# Designing a minibinder for a DUF192 domain-containing protein

Target, a DUF192 domain-containing protein from an Armatimonadota bacterium: MKAALVALAALFLLAGCERSAPESQSTEVEPPLSDNSQGGSRRAPPEARRTPLDSIPTILLKVKDTEITAWVADTDEVRTEGLMFVTEDQMPEDCGMLFVFPDVDYLGFWMKNTLIPLDIAFLRSDGTIVTIHTMSALDESTYRSTEPAQYALEMHAGWFDRHGVNVGDKVDLSALVGEVEE

Starting binder: MKKVEDYFDEVGLSKSRRKFLKKRIEEDYGEREEMSEEEMVEFLEDESEEMKEYSPQVMVFVERLLEYLKKKKQ

Predicted starting complex, target first:
């Protein structure tokens, strides 16, 4: 009689970018920031992310000959925050962030509140790399694409060089299903 | 005097960038369909100074249009 269907589509690769820490459940009182200023009122922690990394979906991308996992930043809020306040241990070597813009235009990025150095590649709509920069942590100057782009991919600093990835190489964006329709 | 959209056409601004600048122009000048080149340069210079601390994306296209207009003036 009827064969059981395989429910393969329910498995998401949500653990791709974030290290799966054997994080013991901690019921400890969160240590408040030690800033007990004389004003008596508490301030929000200045280094807290607004969007938790584990709430951002990931996809698999092939960058030239290397497969990576990328957080997908496709809303204004997630793009604007980017990798602010992310620490080294939250971002494995072959993980990055793919920024998806609604139109093609010249792009600019800064490293405001960004604690680790990064490489950025700016991509045409077809995934071709047109510009690569290595960016210093906390540098608030603007790193710009030299041509109009629709995407940017941030990786750890030096990643593109270590993997032999240069301007003109391609990122396979086929995993970004439905993005082109907008 | 020239249509605001014609300035945007000269440098090929994307739809979202045009929408942003038209809103900012309306805030500073009211509804304007046309602006002189001098008004546009003044507006863009003010935007560049204001936005340099807030948005690298806005800075990129504001400065691109501003540089085009200043170069054309030569």
């Amino acid at each position: 009689m009827k064969a059981a269907l395989v429910a393969l589509a329910a498995l998401f690769l949500l653990a791709g970018c974030e290290r799966s820490a054997p994080e013991s459940q901690s019921t400890e009182v969160e240590p408040p920031l030690s800033d007990n200023s004389q004003g008596g009122s508490r301030r929000a922690p200045p280094e807290a992310r607004r969007t938790p990394l584990d709430s951002i979906p990931t996809i698999l991308l092939k960058v030239k000959d290397t497969e990576i996992t990328a957080w997908v930043a496709d809303t204004d809020e997630v793009r604007t925050e980017g990798l602010m306040f992310v620490t080294e241990d939250q971002m494995p070597e072959d993980c990055g962030m793919l920024f998806v813009f609604p139109d093609v235009d010249y792009l600019g990025f800064w490293m405001k509140n960004t604690l680790i150095p990064l490489d950025i590649a700016f991509l045409r709509s077809d995934g071709t790399i047109v510009t690569i920069h290595t960016m210093s942590a906390l540098d608030e100057s603007t790193y710009r694409s030299t041509e109009p782009a629709q995407y940017a991919l941030e990786m750890h600093a030096g990643w593109f060089d270590r993997h032999g990835v240069n301007v003109g190489d391609k990122v396979d964006l086929s995993a970004l299903v439905g993005e082109v329709e907008e | 005097m020239k249509k605001v959209e014609d300035y945007f056409d000269e440098v090929g601004l994307s739809k979202s960038r045009r929408k942003f600048l038209k809103k900012r122009i309306e805030e500073d000048y009211g509804e304007r369909e046309e602006m002189s080149e001098e008004e546009m340069v003044e507006f863009l210079e003010d935007e560049s100074e204001e936005m340099k601390e807030y948005s690298p994306q806005v800075m990129v296209f504001v400065e691109r249009l501003l540089e085009y207009l200043k170069k054309k003036k030569q």

All structures and outcomes here are computed by a structure prediction model, and none has been tested experimentally.

## The binder's central loop and its neighbors

Problem: What do R17K, Q57E and M59R do to the starting binder?

Solution: Predicted affinity decreases sharply, and the model cannot place the mutant reliably. Binder Q57 lay against target F101, L107 and G108, hydrogen-bonding to the G108 backbone, while R17 and M59 only grazed the target. Glutamate cannot donate that bond, but the three effects are inseparable.

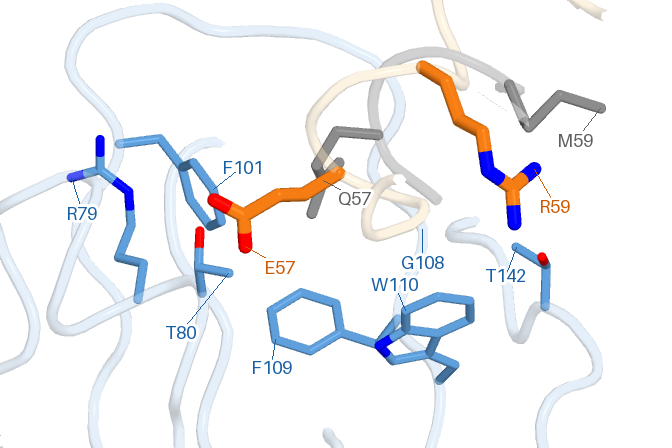
Q57E and M59R near target F101, G108 and W110, with old side chains gray, new ones orange and target residues blue. The close-ups each come from a single predicted structure, whose polar contacts are dashed; a bond that most other predictions lack is treated as absent in the text.

Problem: How does the starting binder respond to K15F, E53S and P56G?

Solution: The mutant is inferior by the score, with an uncertain pose. Binder P56 rested on target G108, F109 and W110, and glycine may leave that surface uncovered while loosening the loop. K15 bonded to target D103 only through its backbone, and E53 made little contact.

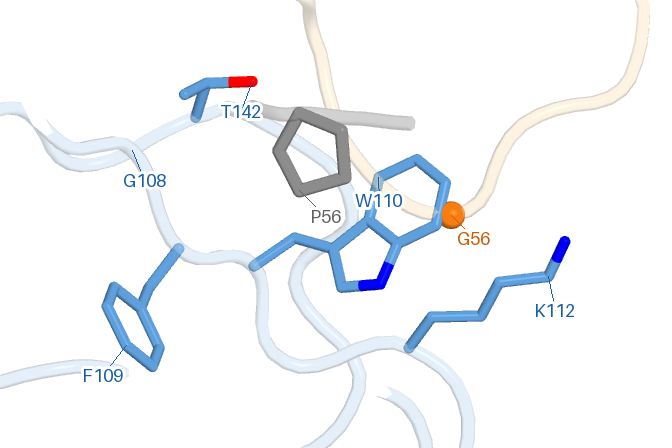
P56G overlaid on the earlier pose, beside target G108, F109 and W110.

Problem: What about K15Y with V60Q and E63D in helix 4?

Solution: A large decrease in predicted affinity follows, and no dependable pose emerges. Besides K15's backbone bond, the original had V60 against target Y106 and R144, and E63 salt-bridged to R144. Glutamine may be too polar for that patch, and aspartate too short.

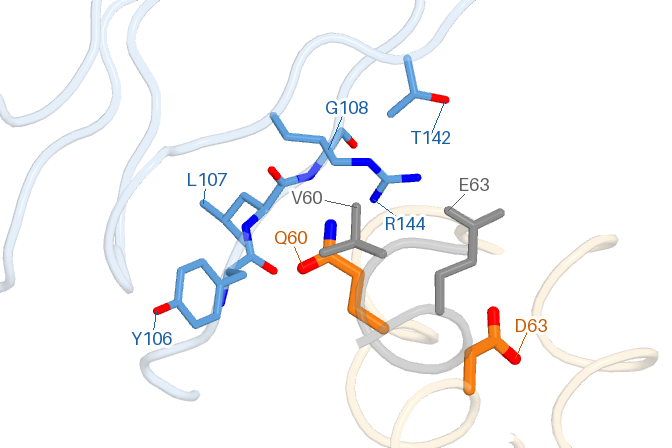
V60Q and E63D near target Y106, L107 and R144.

Problem: How do S14K, P56R and Q57E fare together?

Solution: Predicted affinity increases, and this mutant becomes the working design. The pose shifts, and binder R56 forms backbone hydrogen bonds with target T80 and W110, lies along M84 and F109, hydrogen-bonds to T114 and salt-bridges to E154. Binder K52 also reaches target W110.

In exchange, K14 gives up serine's hydrogen bonds to target D103 and D105, and E57 keeps only the F101 contact. Arginine's reach and charge are the likeliest explanation for the gain, though P56R is not tested alone.

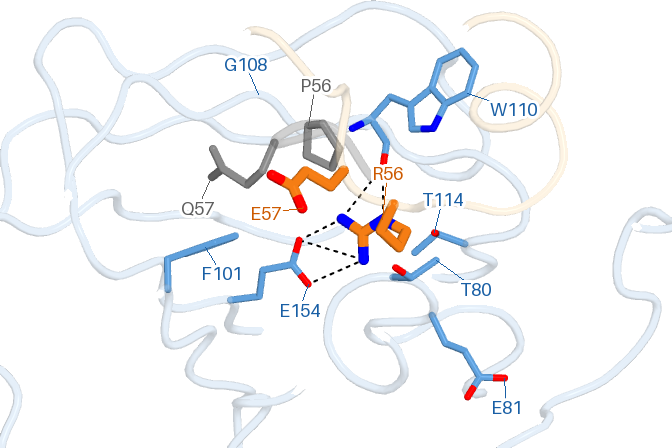
P56R and Q57E near target T80, W110, T114 and E154, with the old binder overlaid on the new pose.

## Helix 3 and the surrounding contacts

Problem: Does E49H, in helix 3, change anything?

Solution: Predicted affinity is essentially unchanged, and the mutation is not kept. Neither side chain holds a lasting contact with the target. Binder Y54 slips off target R43 at no evident cost.

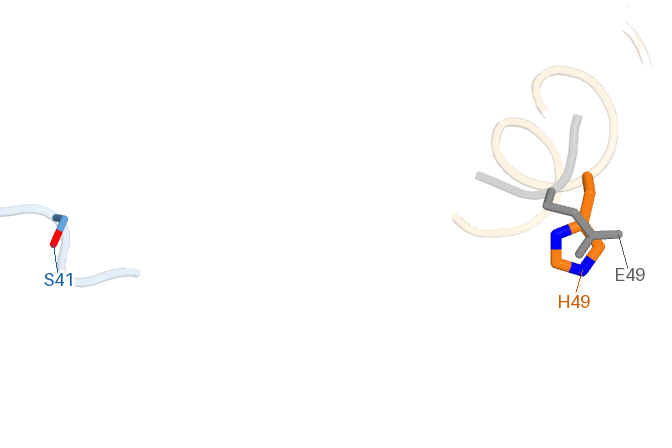
E49H near target S41.

Problem: What happens with R17A, K52R and E53M?

Solution: The mutant is far inferior by the score and has no trustworthy pose. Binder K52 leaned on target W110, whereas R17 and E53 were peripheral. Arginine keeps lysine's charge, so these contacts do not readily explain the loss.

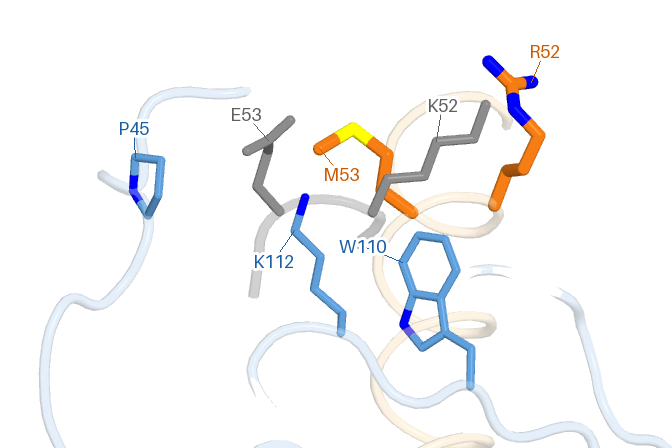
E53M and K52R overlaid on the earlier pose, near target P45, W110 and K112.

Problem: How does the working design take F20W, V58E and R64S?

Solution: Predicted affinity decreases. Binder W20 gains contact with target D76, and E58 keeps the backbone bond to G108. However, E58 loses valine's contacts with target F109 and T142 and pairs with R144, which binder E63 releases. S64 drops the salt bridge to target D105. Trading nonpolar contact for a borrowed salt bridge may be a poor exchange.

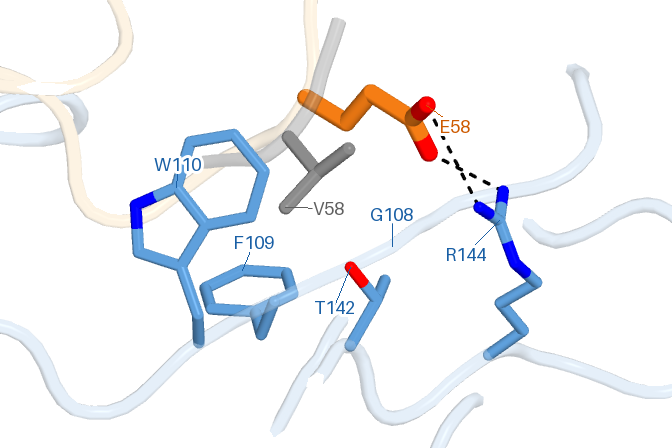
V58E beside target G108, F109, T142 and R144.

Problem: What does D46N do by itself?

Solution: It decreases predicted affinity steeply, leaving the pose unresolved. Binder D46 has no persistent target contact in the working design, so contacts do not explain this. Its charge might matter at a distance, perhaps to target R42 and R43.

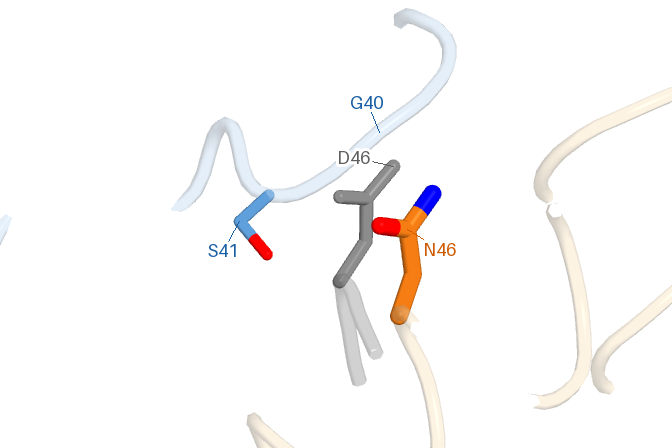
D46N overlaid on the earlier pose, near target G40 and S41.

Problem: What comes of E50P, Y54L and R56F?

Solution: By the score, this mutant is much inferior, and its placement is unreliable. Binder E50 had a salt bridge to target R43, and Y54 touched R43 and P46. Proline may distort helix 3, while phenylalanine cannot reproduce R56's side-chain bonds to target T114 and E154.

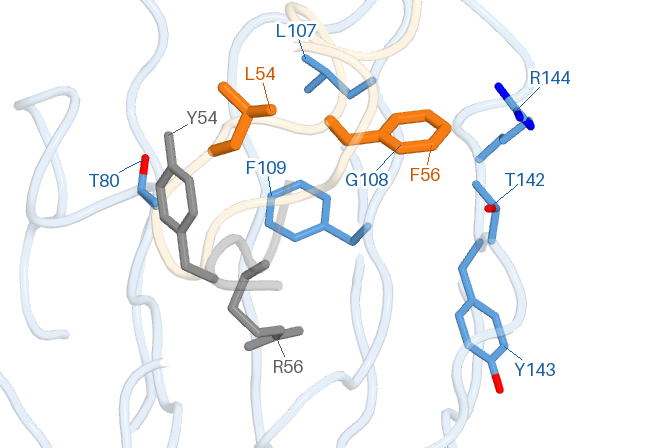
R56F and Y54L overlaid on the earlier pose, near target T80, G108 and F109.

Problem: And K14P, K15R and R56D?

Solution: Predicted affinity decreases greatly, with no convincing pose. Binder K14 touched target D103, and K15 only brushed it. The more likely liability is D56, which substitutes a short acid for the arginine that paired with target E154.

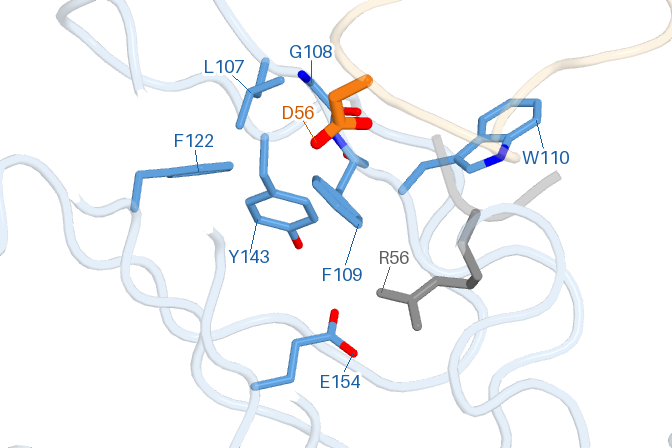
R56D overlaid on the earlier pose, near target F109, W110 and E154.

Problem: How do E50Q, R56A and E57L compare with the working design?

Solution: They prove far inferior by the score, and the model finds no settled arrangement. Neutralizing binder E50 and R56 removes the charges that paired with target R43 and E154, a plausible cause. Whether L57 could preserve the contact with target F101 is unknown.

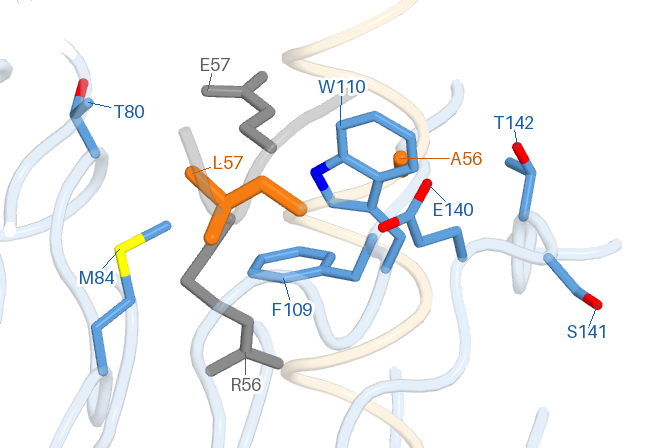
R56A and E57L overlaid on the earlier pose, near target T80, M84 and W110.

Problem: What is the effect of M51R alone, in helix 3?

Solution: Predicted affinity increases, making this the new working design. Methionine only skimmed target W110, whereas arginine forms a salt bridge with target D76 and a hydrogen bond with T80. These bonds appear to outweigh binder E57 now sitting near the like-charged D76. An unfavorable approach of binder R24 to target R43 also disappears.

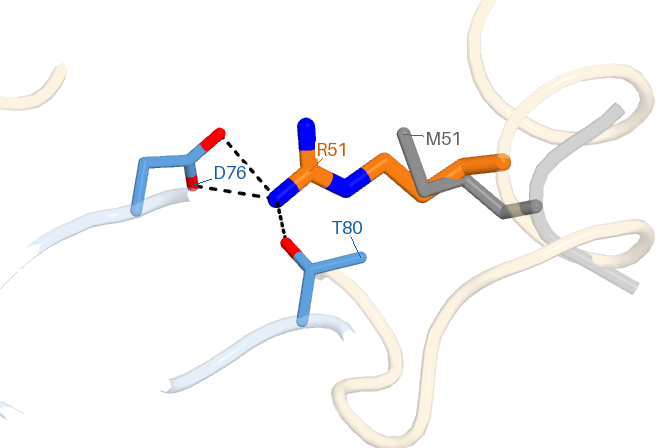
M51R with target D76 and T80.

## From helix 3 through the loop to helix 4

Problem: What follows from K52L, R56D and V60A?

Solution: Predicted affinity shows a large decrease, and the pose becomes doubtful. Binder K52 contacted target W110, and V60 covered Y106 and L107, which alanine may be too small to do. D56 again removes the partner of target E154, so the other two cannot be judged separately.

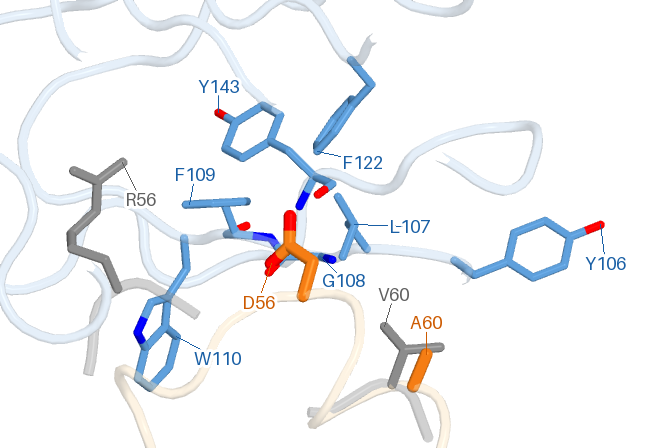
R56D and V60A overlaid on the earlier pose, near target Y106, L107 and W110.

Problem: How about K52V, E57W and R64K?

Solution: This mutant is heavily inferior by the score, without a credible pose. Binder K52 lay on target W110, E57 on F101, and R64 paired with D105. Tryptophan removes a negative charge near target D76 but may crowd the loop, while valine may fall short of W110.

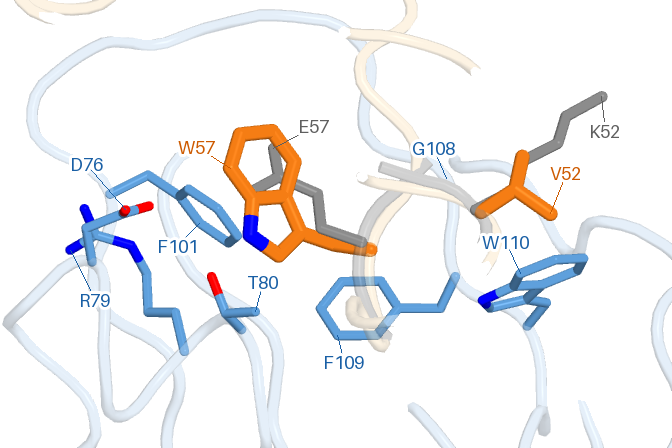
E57W and K52V near target D76, F101 and W110.

Problem: What do R51N, V60I and R64H produce?

Solution: The result is a decrease in predicted affinity. Binder N51 loses the bonds to target D76 and T80, and H64 loses the bridge to D105. I60 keeps target L107 but exchanges Y106 for G108 and R144. Since R51 helped on its own, its removal probably contributes.

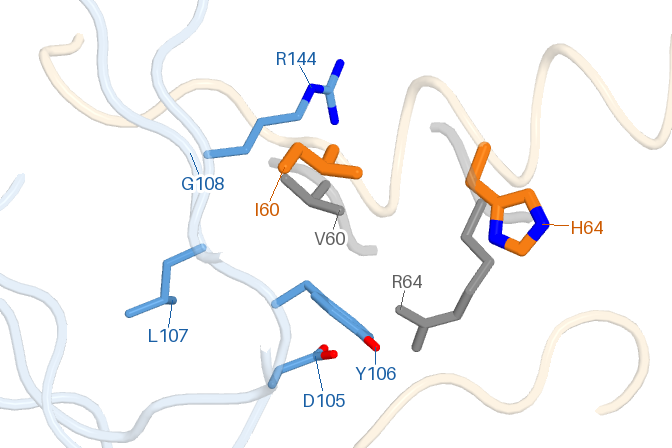
V60I and R64H near target D105, Y106, L107 and R144.

Problem: How do S48V, F61P and R64I perform?

Solution: The mutant is superior by the score and becomes the working design. Binder P61 settles against target D105, which phenylalanine hardly reached, and proline often suits a helix's first turn. V48 and I64 make no lasting contact, so the salt bridge from position 64 appears dispensable.

Elsewhere, binder E53 meets target P45, R56 trades F109 for closer contact with W110 and M111, and R51 loses its bond to T80. No single mutation can take the credit.

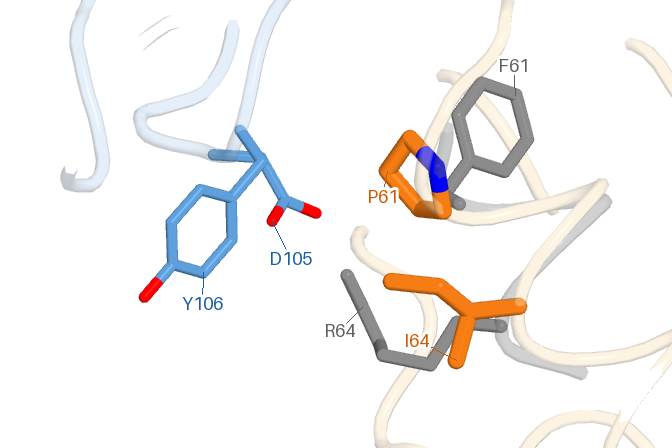
F61P and R64I beside target D105 and Y106.

Problem: What do E27D, E50F and E63D do?

Solution: Predicted affinity decreases markedly. By this stage binder E50 salt-bridges to target R42 and hydrogen-bonds to the R42 and R43 backbone, and phenylalanine loses all of this. D63 loses the bridge to target R144, while position 27 makes no lasting contact either way. The two broken ion pairs are the probable cause.

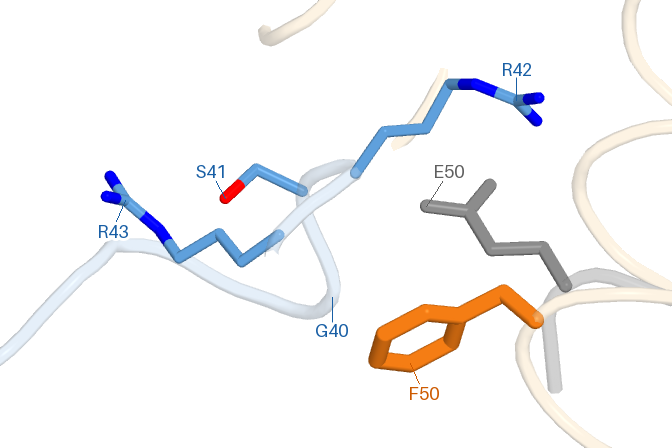
E50F near target S41, R42 and R43.

## What this target wants

The best design carries S14K, S48V, M51R, P56R, Q57E, F61P and R64I. It is far superior to the start by the score, and its interface is predicted with confidence.

Its sequence: MKKVEDYFDEVGLKKSRRKFLKKRIEEDYGEREEMSEEEMVEFLEDEVEERKEYSREVMVPVEILLEYLKKKKQ

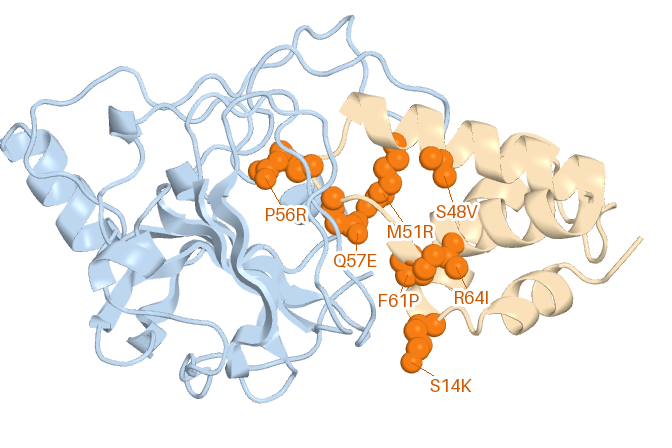
The final complex, with the target pale blue, the binder pale orange and side chains changed from the start as orange spheres.

The predictions favor a binder loop lying along target G108 to W110. Position 56 appears to need arginine, long enough to cross target M84 and bond with T114 and E154. Compact nonpolar side chains suit binder positions 58, 60 and 61, with valines against target F109 and Y106 and proline against D105.

Around this loop, the predictions favor complementary charges: binder R51 for target D76, D46 and E50 for R42, and E63 for R144. The clearest evidence is at positions 51 and 46, each changed alone. Binder K52 against target W110 and S16 bonded to D103 also seem worth keeping.

The predictions argue against neutralizing D46 and, less certainly because other mutations came along, against replacing R56 or E50, shortening E63, or putting polar side chains at 58 and 60. Positions 49 and 64 look more tolerant.